# Side-chain changes in a minibinder against a 4Fe-4S ferredoxin domain protein

The target is a 4Fe-4S ferredoxin iron-sulfur binding domain protein from Bacillaceae, or possibly one domain of it, and the binder is a minibinder of 64 residues.

Target sequence: MDHYHFIIQADRCVACYACRAACFQENRRSPGDLPRRSVSEQAGESGRPVYLSMACNHCQNPVCVSICPHNNYTKRRDGIVVHDDTHCEGCKLCAEACPFQAPQYNPVTEKVDKCHFCHERLDDGQSPVCVDACPTDALTYAKMPVTAQPGYRYPGNDVPISRFTEPAIVIKHRQPSVNPYRSGGVR

Starting binder sequence: MEELIKKAIYGLIISFFYAKSKNNKELYKQYKIVKKKFREAFENNGSEEEYKKILKLIIKALKQ

This is the structural model for those sequences.
Amino acid sequence: MDHYHFIIQADRCVACYACRAACFQENRRSPGDLPRRSVSEQAGESGRPVYLSMACNHCQNPVCVSICPHNNYTKRRDGIVVHDDTHCEGCKLCAEACPFQAPQYNPVTEKVDKCHFCHERLDDGQSPVCVDACPTDALTYAKMPVTAQPGYRYPGNDVPISRFTEPAIVIKHRQPSVNPYRSGGVR
Amino acid sequence: MEELIKKAIYGLIISFFYAKSKNNKELYKQYKIVKKKFREAFENNGSEEEYKKILKLIIKALKQ
């Protein structure tokens, strides 16, 4: 079973925020919506900064699915975690439980929302807008077997992210923009 | 550090072009060409002249 993963090559990021802007523009539905994708600075090798673009990590063991009292979350067969806000009452339990703070509460609609991997675009043969907008391929994506071991490293450091929900991301450096387990990539 | 700021500015300009192009089939073709050229210049430590040529392509496409 192959699941979608975002692939983050932090040393290719130029901190232009194109991914965040594209996501917000594509997915903005109402006043009060917050951007779903953020870009953070991390300490890199030799003190040079690197940047990580992150949103929902579509976890293999998603706490949002298990905590929602209205069963508003679905993990698709392709690994994408989707929120249906039709019956969302804005309790914020998912936002509080998510180690990545991916669900965002909108006080105007009184509902939560988050990255959905642009699954409608994927189903139509297109890329997520954040990937499509990235000018350096610092942010890409791939389907990977659920048994694959994702990498959470950039030069000289482990990225300090929670792993207990098994986030479906790959963080690496100095890699070509290719599917890692198909290319046999080397560090 | 000044070189990273310049590259971020070029990336921002390309993201603006993406926003204008993502729902316009002809403009999106030009966006893909621009994106590929920018990535190649970035990977090969391209000169300022290479980036300026990319900006000219964007301007030409937007004037149509």

The binder meets the site with two helices. From the first, K7, I14 and S15 rest against target V14, P135 and A18, respectively, while Y18 hydrogen-bonds to target D132 and K22 forms a salt bridge with target E26. From the second, Y28, Y31 and K35 hydrogen-bond to the target segment from V131 to C134. F38 and F42 cover neighbouring target loops, and R39 and E43 pair with the opposite charges of target D137 and R12.

All structures and binding effects described here are computed, and none is measured. Each round alters the working design, meaning the best one so far. Residues belong to the binder unless identified as the target's.

## A19L and K32R

Predicted affinity rises sharply over the starting design when A19L and K32R are introduced. On the first helix, A19 only grazes target Q25, whereas leucine lies against target A21, A22 and Q25. The alanines offer a small nonpolar patch well suited to a larger hydrophobic side chain. Position 32 makes no lasting contact before or after, so leucine is the likelier contributor, although the round does not separate them. Both changes are carried forward.

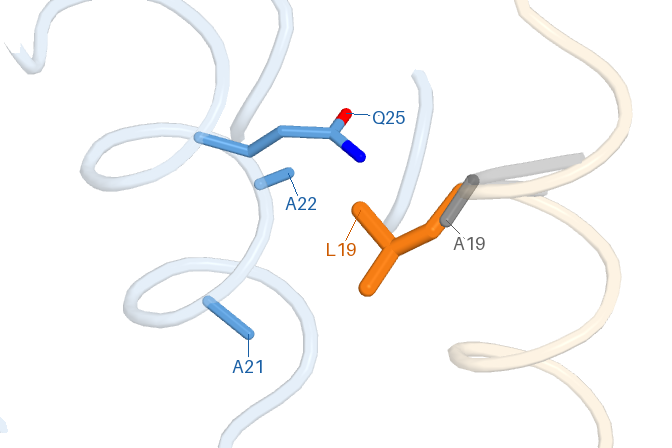
A19L beside target A21, A22 and Q25, with the old side chain in gray, the new one in orange and target residues in blue. Dashes in these pictures mark polar contacts in a single prediction; the text counts only contacts that most of the models share.

## Y28H and F38M

The predicted effect of Y28H with F38M is strongly negative. In the working design, Y28 hydrogen-bonds to target D132 and F38 sits against target P135, but the variant cannot be placed reliably on the target. Histidine may fall short of the aspartate, and methionine lacks the flat ring that suits a proline surface. Neither change is kept.

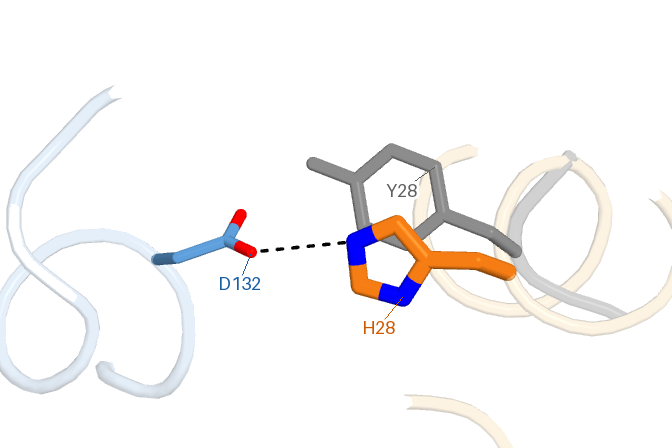
Y28H shown with target D132.

## A8S

With A8S alone, predicted affinity rises. The first-helix alanine lightly brushes target V14, A15 and C16, while serine hydrogen-bonds to the backbone of target V14 and A15. Its hydroxyl appears to satisfy exposed backbone groups of this loop while adding little bulk. K22 also gains a hydrogen bond to target Q25, and S8 joins the working design.

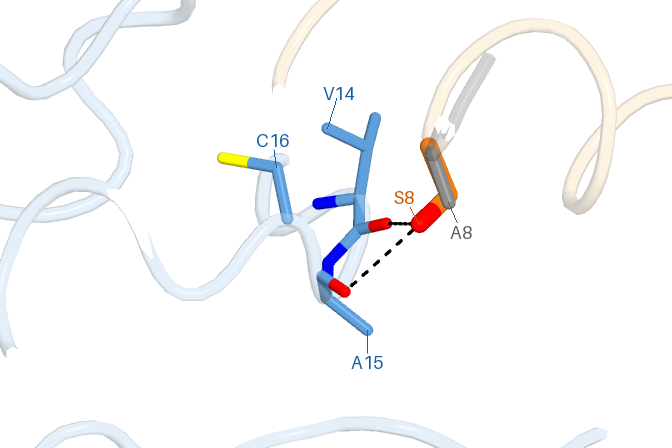
A8S next to target V14, A15 and C16.

## E3R and N45G

Combining E3R with N45G makes predicted affinity fall steeply. Neither position, one in the first helix and one in a loop, holds a steady contact with the target in either design. Hydrogen bonds are lost elsewhere, from S8 to target A15 and from K22 to target Q25, but local contacts do not explain why. The pair is discarded.

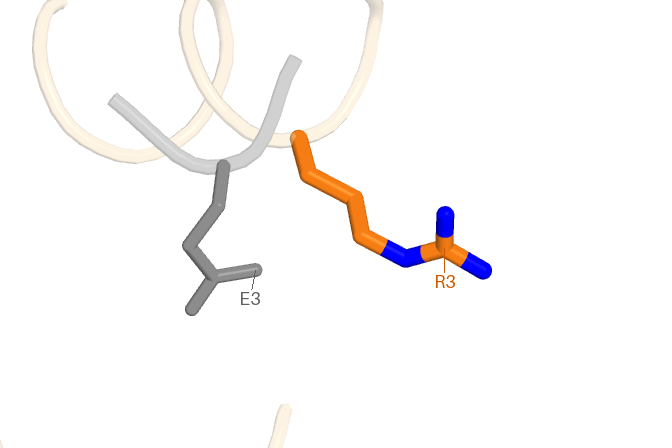
E3R, with no target residue near enough to be drawn.

## E3R and L12S

Pairing E3R with L12S has a strongly negative predicted effect. R3 remains out of contact. L12 only skims target C16, and serine replaces that touch with a hydrogen bond to the cysteine's backbone. L4 gains contact with target Y51, while K22 loses its hydrogen bond to target Q25. The cost cannot be assigned to either change from this round, and both are dropped.

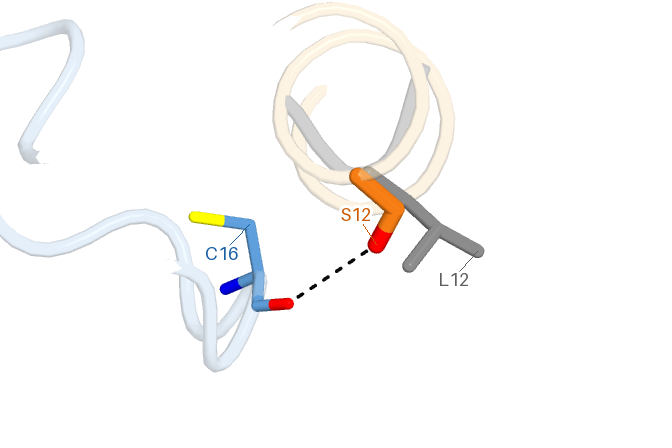
L12S beside target C16.

## L12S

On its own, L12S lowers predicted affinity by a large margin, so it needs no help from E3R to do harm. Serine again bonds to the backbone of target C16, and K22 again loses its bond to target Q25. Leucine may support the first helix in a way that serine cannot, or the new bond may fail to repay the cost of shedding water. An added hydrogen bond is thus no guarantee of improvement, and L12 stays.

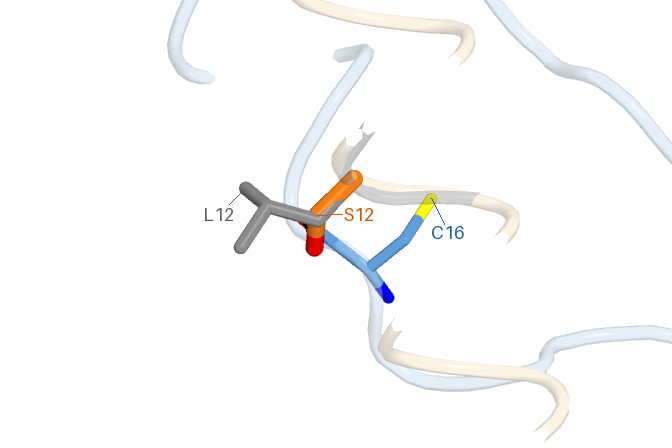
The L12S change with target C16.

## L19E

Predicted affinity falls markedly with L19E. Leucine covers target A21, A22 and Q25 and has a backbone hydrogen bond with the last, while glutamate retains only its packing against target Q25. S8 also loses its bond to target A15, and K22 parts from target Q25. A carboxylate probably suits the alanine patch poorly, especially near the acidic target E26. The working design keeps leucine.

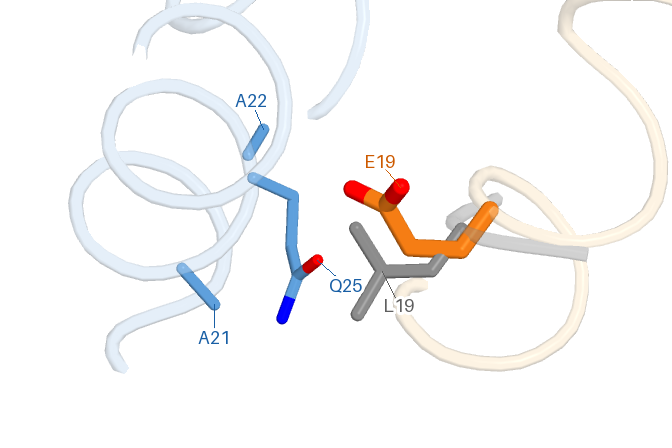
L19E facing target A21, A22 and Q25.

## E3R and K22M

For E3R together with K22M, the predicted effect is strongly negative. K22 normally lies along target Q25, hydrogen-bonds to it and forms a salt bridge with target E26. Methionine has similar length but lacks the charged amine needed for that bridge. The variant has no dependable bound model, and E3R may share responsibility. Both changes are set aside.

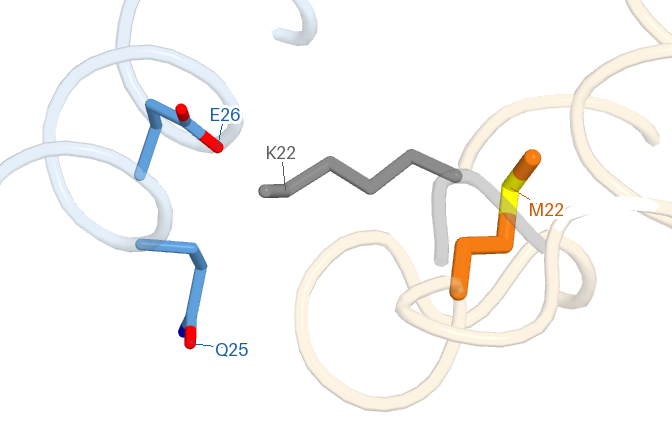
K22M shown with target Q25 and E26.

## I14Q and L19Q

The changes I14Q and L19Q bring a large fall in predicted affinity. Q14 still rests on target P135, as isoleucine does, but Q19 keeps only target Q25 and leaves target A21 and A22. S8 loses its bond to target A15, and K22 its contact with target Q25. The pattern resembles L19E, suggesting that even a neutral polar group serves the patch poorly, though I14Q may contribute. Neither is retained.

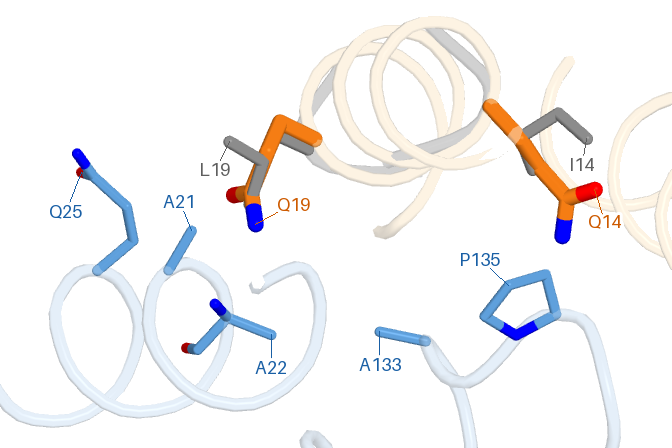
L19Q and I14Q with target A21, A22, Q25, A133 and P135.

## K22M and R39K

When K22M is combined with R39K, predicted affinity falls far below that of the working design. The original residues form salt bridges with target E26 and D137, respectively, and the variant's placement is too uncertain to assign new contacts. Since R39K preserves its charge and K22M does not, position 22 is the more plausible cause. The working design is unchanged.

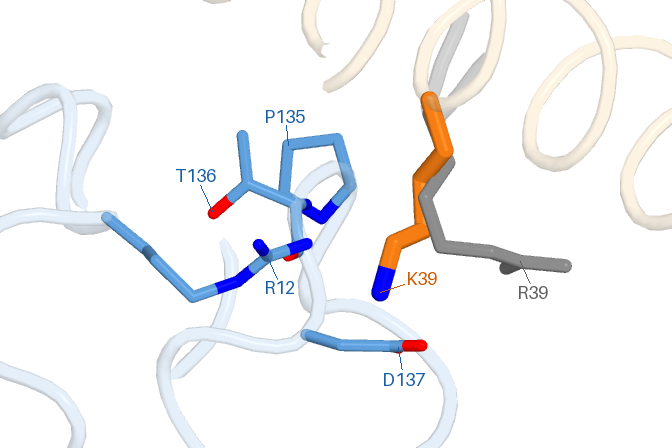
R39K with target R12, P135, T136 and D137, the variant being superimposed on the earlier design's pose.

## L19N and Y31L

A strongly negative predicted effect follows from L19N with Y31L. Asparagine puts a short polar group where leucine covers target A21 and A22. On the second helix, Y31L removes the hydroxyl that bonds to the backbone of target D132 and A133. Either loss could matter, but no trustworthy bound arrangement emerges, and the pair is rejected.

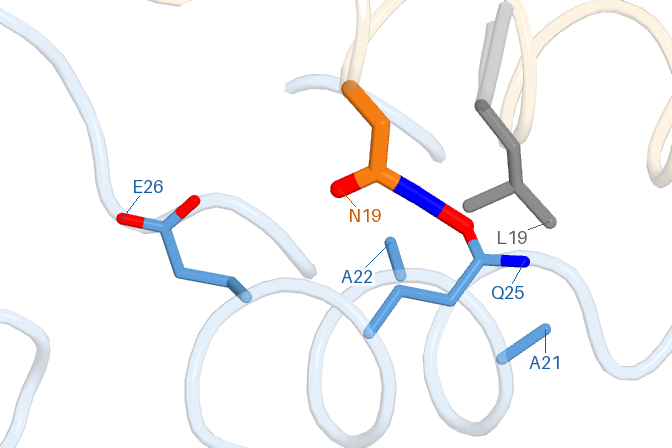
L19N shown with target A21, A22, Q25 and E26.

## L4A and L19M

Predicted affinity falls with L4A and L19M. Shortening L4 removes its contact with target V14. Methionine still reaches target A21 and Q25 but misses target A22, hinting that shape matters at position 19 as well as hydrophobicity. R39 gains contact with target T136, while K22 loses its bond to target Q25. Either change could account for the decline, and neither is kept.

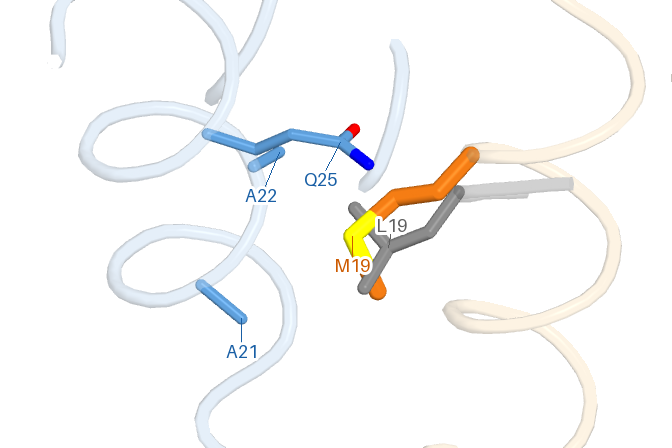
L19M against target A21, A22 and Q25.

## L19S and R39V

The predicted effect of L19S with R39V is negative. Serine scarcely reaches target Q25 and leaves the alanine patch uncovered. Valine fits against target T136 and D137 but cannot reproduce arginine's salt bridge to the aspartate. Hydrogen bonds from K22 to target Q25 and from Y31 to target A133 also disappear. Lost nonpolar coverage and lost charge pairing are both plausible causes, and the changes are dropped.

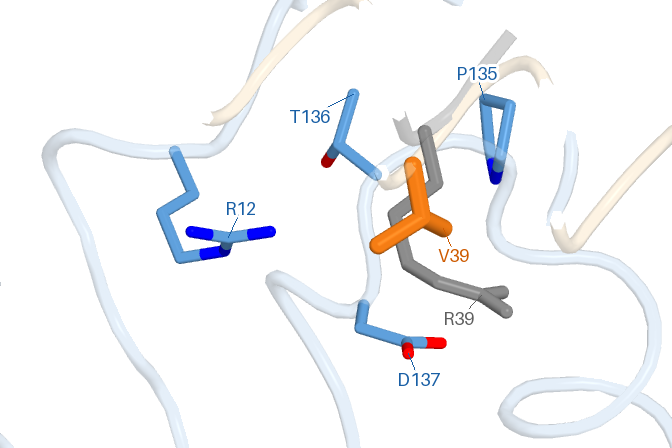
R39V among target R12, P135, T136 and D137.

## R39K and E43D

Together, R39K and E43D raise predicted affinity. Both shorten a second-helix side chain while preserving its charge. K39 still touches target D137, but loses the salt bridge and lies near the like charge of target R12. D43 keeps the salt bridge to target R12 without glutamate's additional packing. These contacts do not readily explain the gain. Both changes enter the working design.

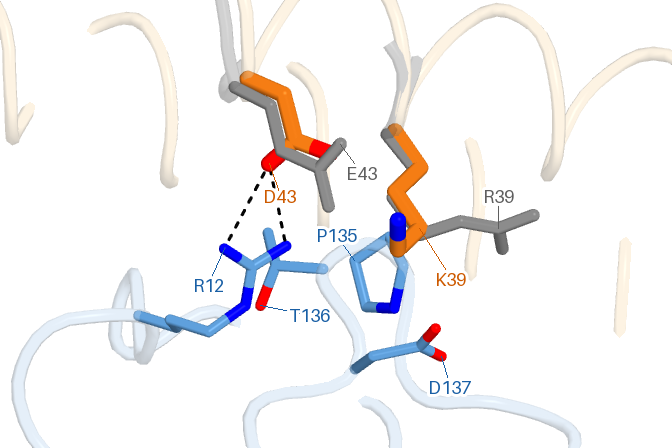
R39K and E43D with target R12, P135, T136 and D137.

## K22T

The single change K22T causes a steep fall in predicted affinity. Threonine preserves the hydrogen bond to target Q25, but gives up the packing against it and the salt bridge to target E26. L19 also slips off target A22, although I14 regains contact with target P135. Taken with the K22M rounds, this suggests that the position needs both reach and positive charge. Lysine remains.

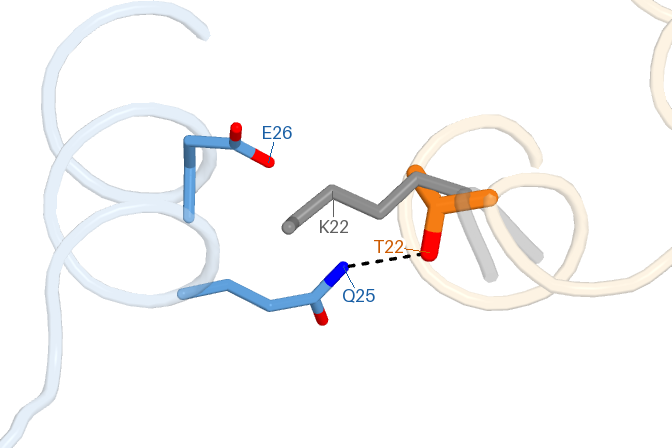
K22T beside target Q25 and E26.

## S8L and Y28H

With S8L and Y28H, the predicted effect is strongly negative. L8 leans on target C16 but forfeits serine's bonds to the backbone of target V14 and A15. H28 hardly reaches target D132, and the hydrogen bonds to that aspartate from positions 28 and 18 vanish. L4 and K7 leave target V14, while L12 meets target C16 and K22 meets target V129. Such widespread differences suggest a shifted binder, for which either change could be responsible. Neither is adopted.

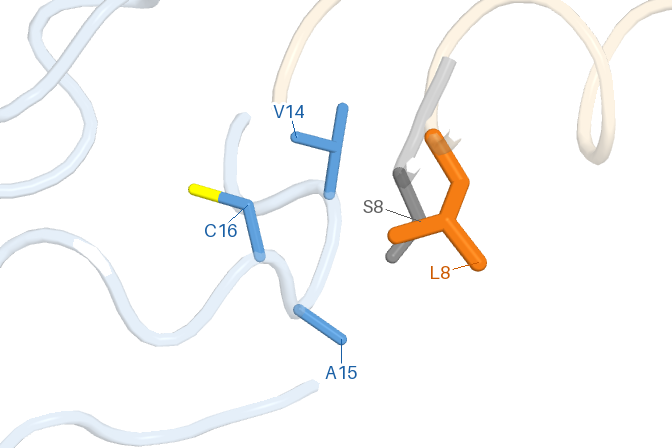
S8L next to target V14, A15 and C16.

## L19H

Predicted affinity falls sharply with L19H. Histidine contacts and hydrogen-bonds to target Q25, but abandons target A21 and A22, and K22 no longer lies against target Q25. As with the other polar replacements, contact with the glutamine seems unable to compensate for uncovering the alanines. Leucine is retained.

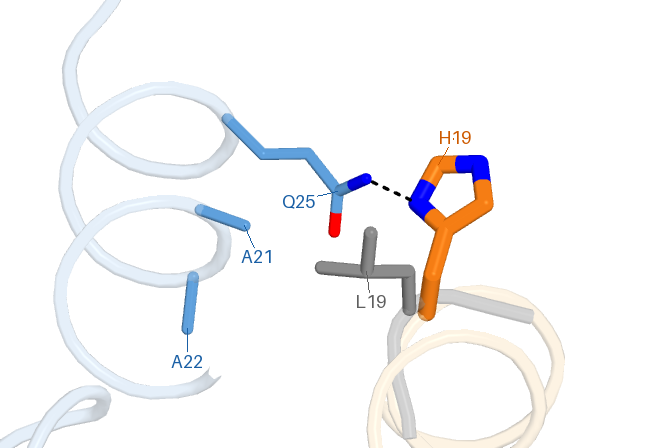
L19H facing target A21, A22 and Q25.

## K7L and S15G

The predicted effect of K7L with S15G is positive. Leucine, like lysine, rests against target V14, but offers the valine a wholly nonpolar partner. Glycine has only faint contact with target A18, where serine sits snugly. A better hydrophobic match or relief of crowding could underlie the gain, and the round does not distinguish them. Both changes are kept.

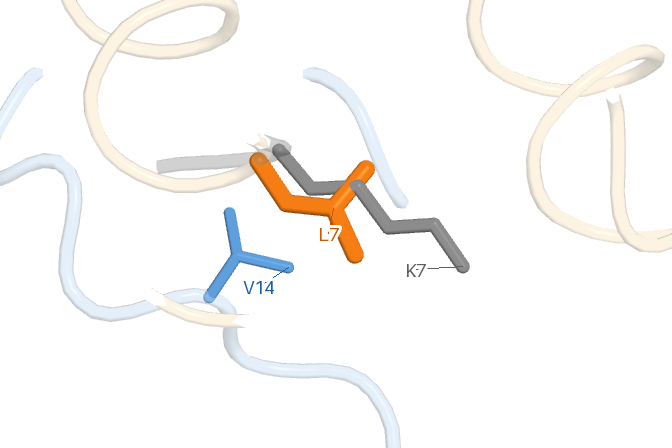
K7L against target V14.

## The combined changes

The best design overall carries K7L, A8S, S15G, A19L, K32R, R39K and E43D. Its predicted affinity is far above that of the starting design, and its interface is modelled with confidence. In this model R32, initially without a steady partner, forms a salt bridge with target D132. M1 rests on target P49, and L4 spans target V14 and Y51.

Final binder sequence: MEELIKLSIYGLIIGFFYLKSKNNKELYKQYRIVKKKFKEAFDNNGSEEEYKKILKLIIKALKQ

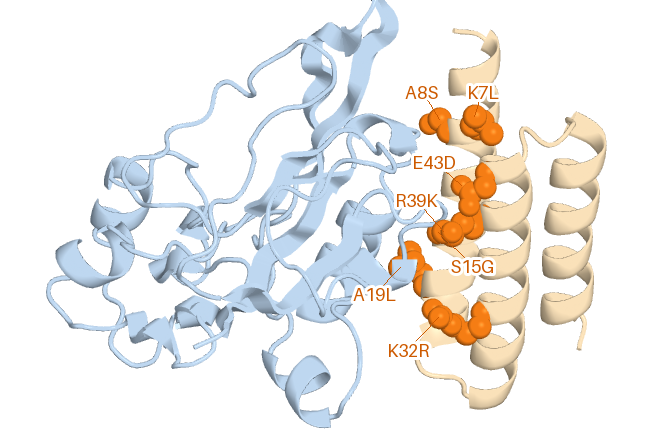
The whole final complex, with the target in pale blue, the binder in pale orange and side chains that differ from the start as orange spheres.

## What the predictions favor

On the first helix, the predictions favor leucine at position 19 over target A21 and A22, a small hydroxyl side chain at position 8 for the backbone of target V14 and A15, and a long, positive side chain at position 22 for target E26. Single changes support each of these, as well as keeping leucine at position 12. Leucines at positions 4 and 7 around target V14, and glycine at position 15, are supported only by paired changes.

Around target D132, the favored design uses Y18, Y28, Y31, R32 and K35 for polar contacts, with aromatic F38 on target P135 and F42 across target R12, V14 and T136. K39 lies against target D137, and the acidic D43 pairs with target R12. None of these positions is tested alone, so their individual weight is uncertain.

The predictions disfavor polar or charged residues at position 19, neutral replacements for K22 and serine at position 12. Variants with E3R, a bulky residue at position 8 or replacements for Y28, Y31 or F38 also fare poorly, though always alongside another change. Overall, they favor keeping the target's small nonpolar patches covered, and give little reward for a new hydrogen bond gained at the expense of that coverage.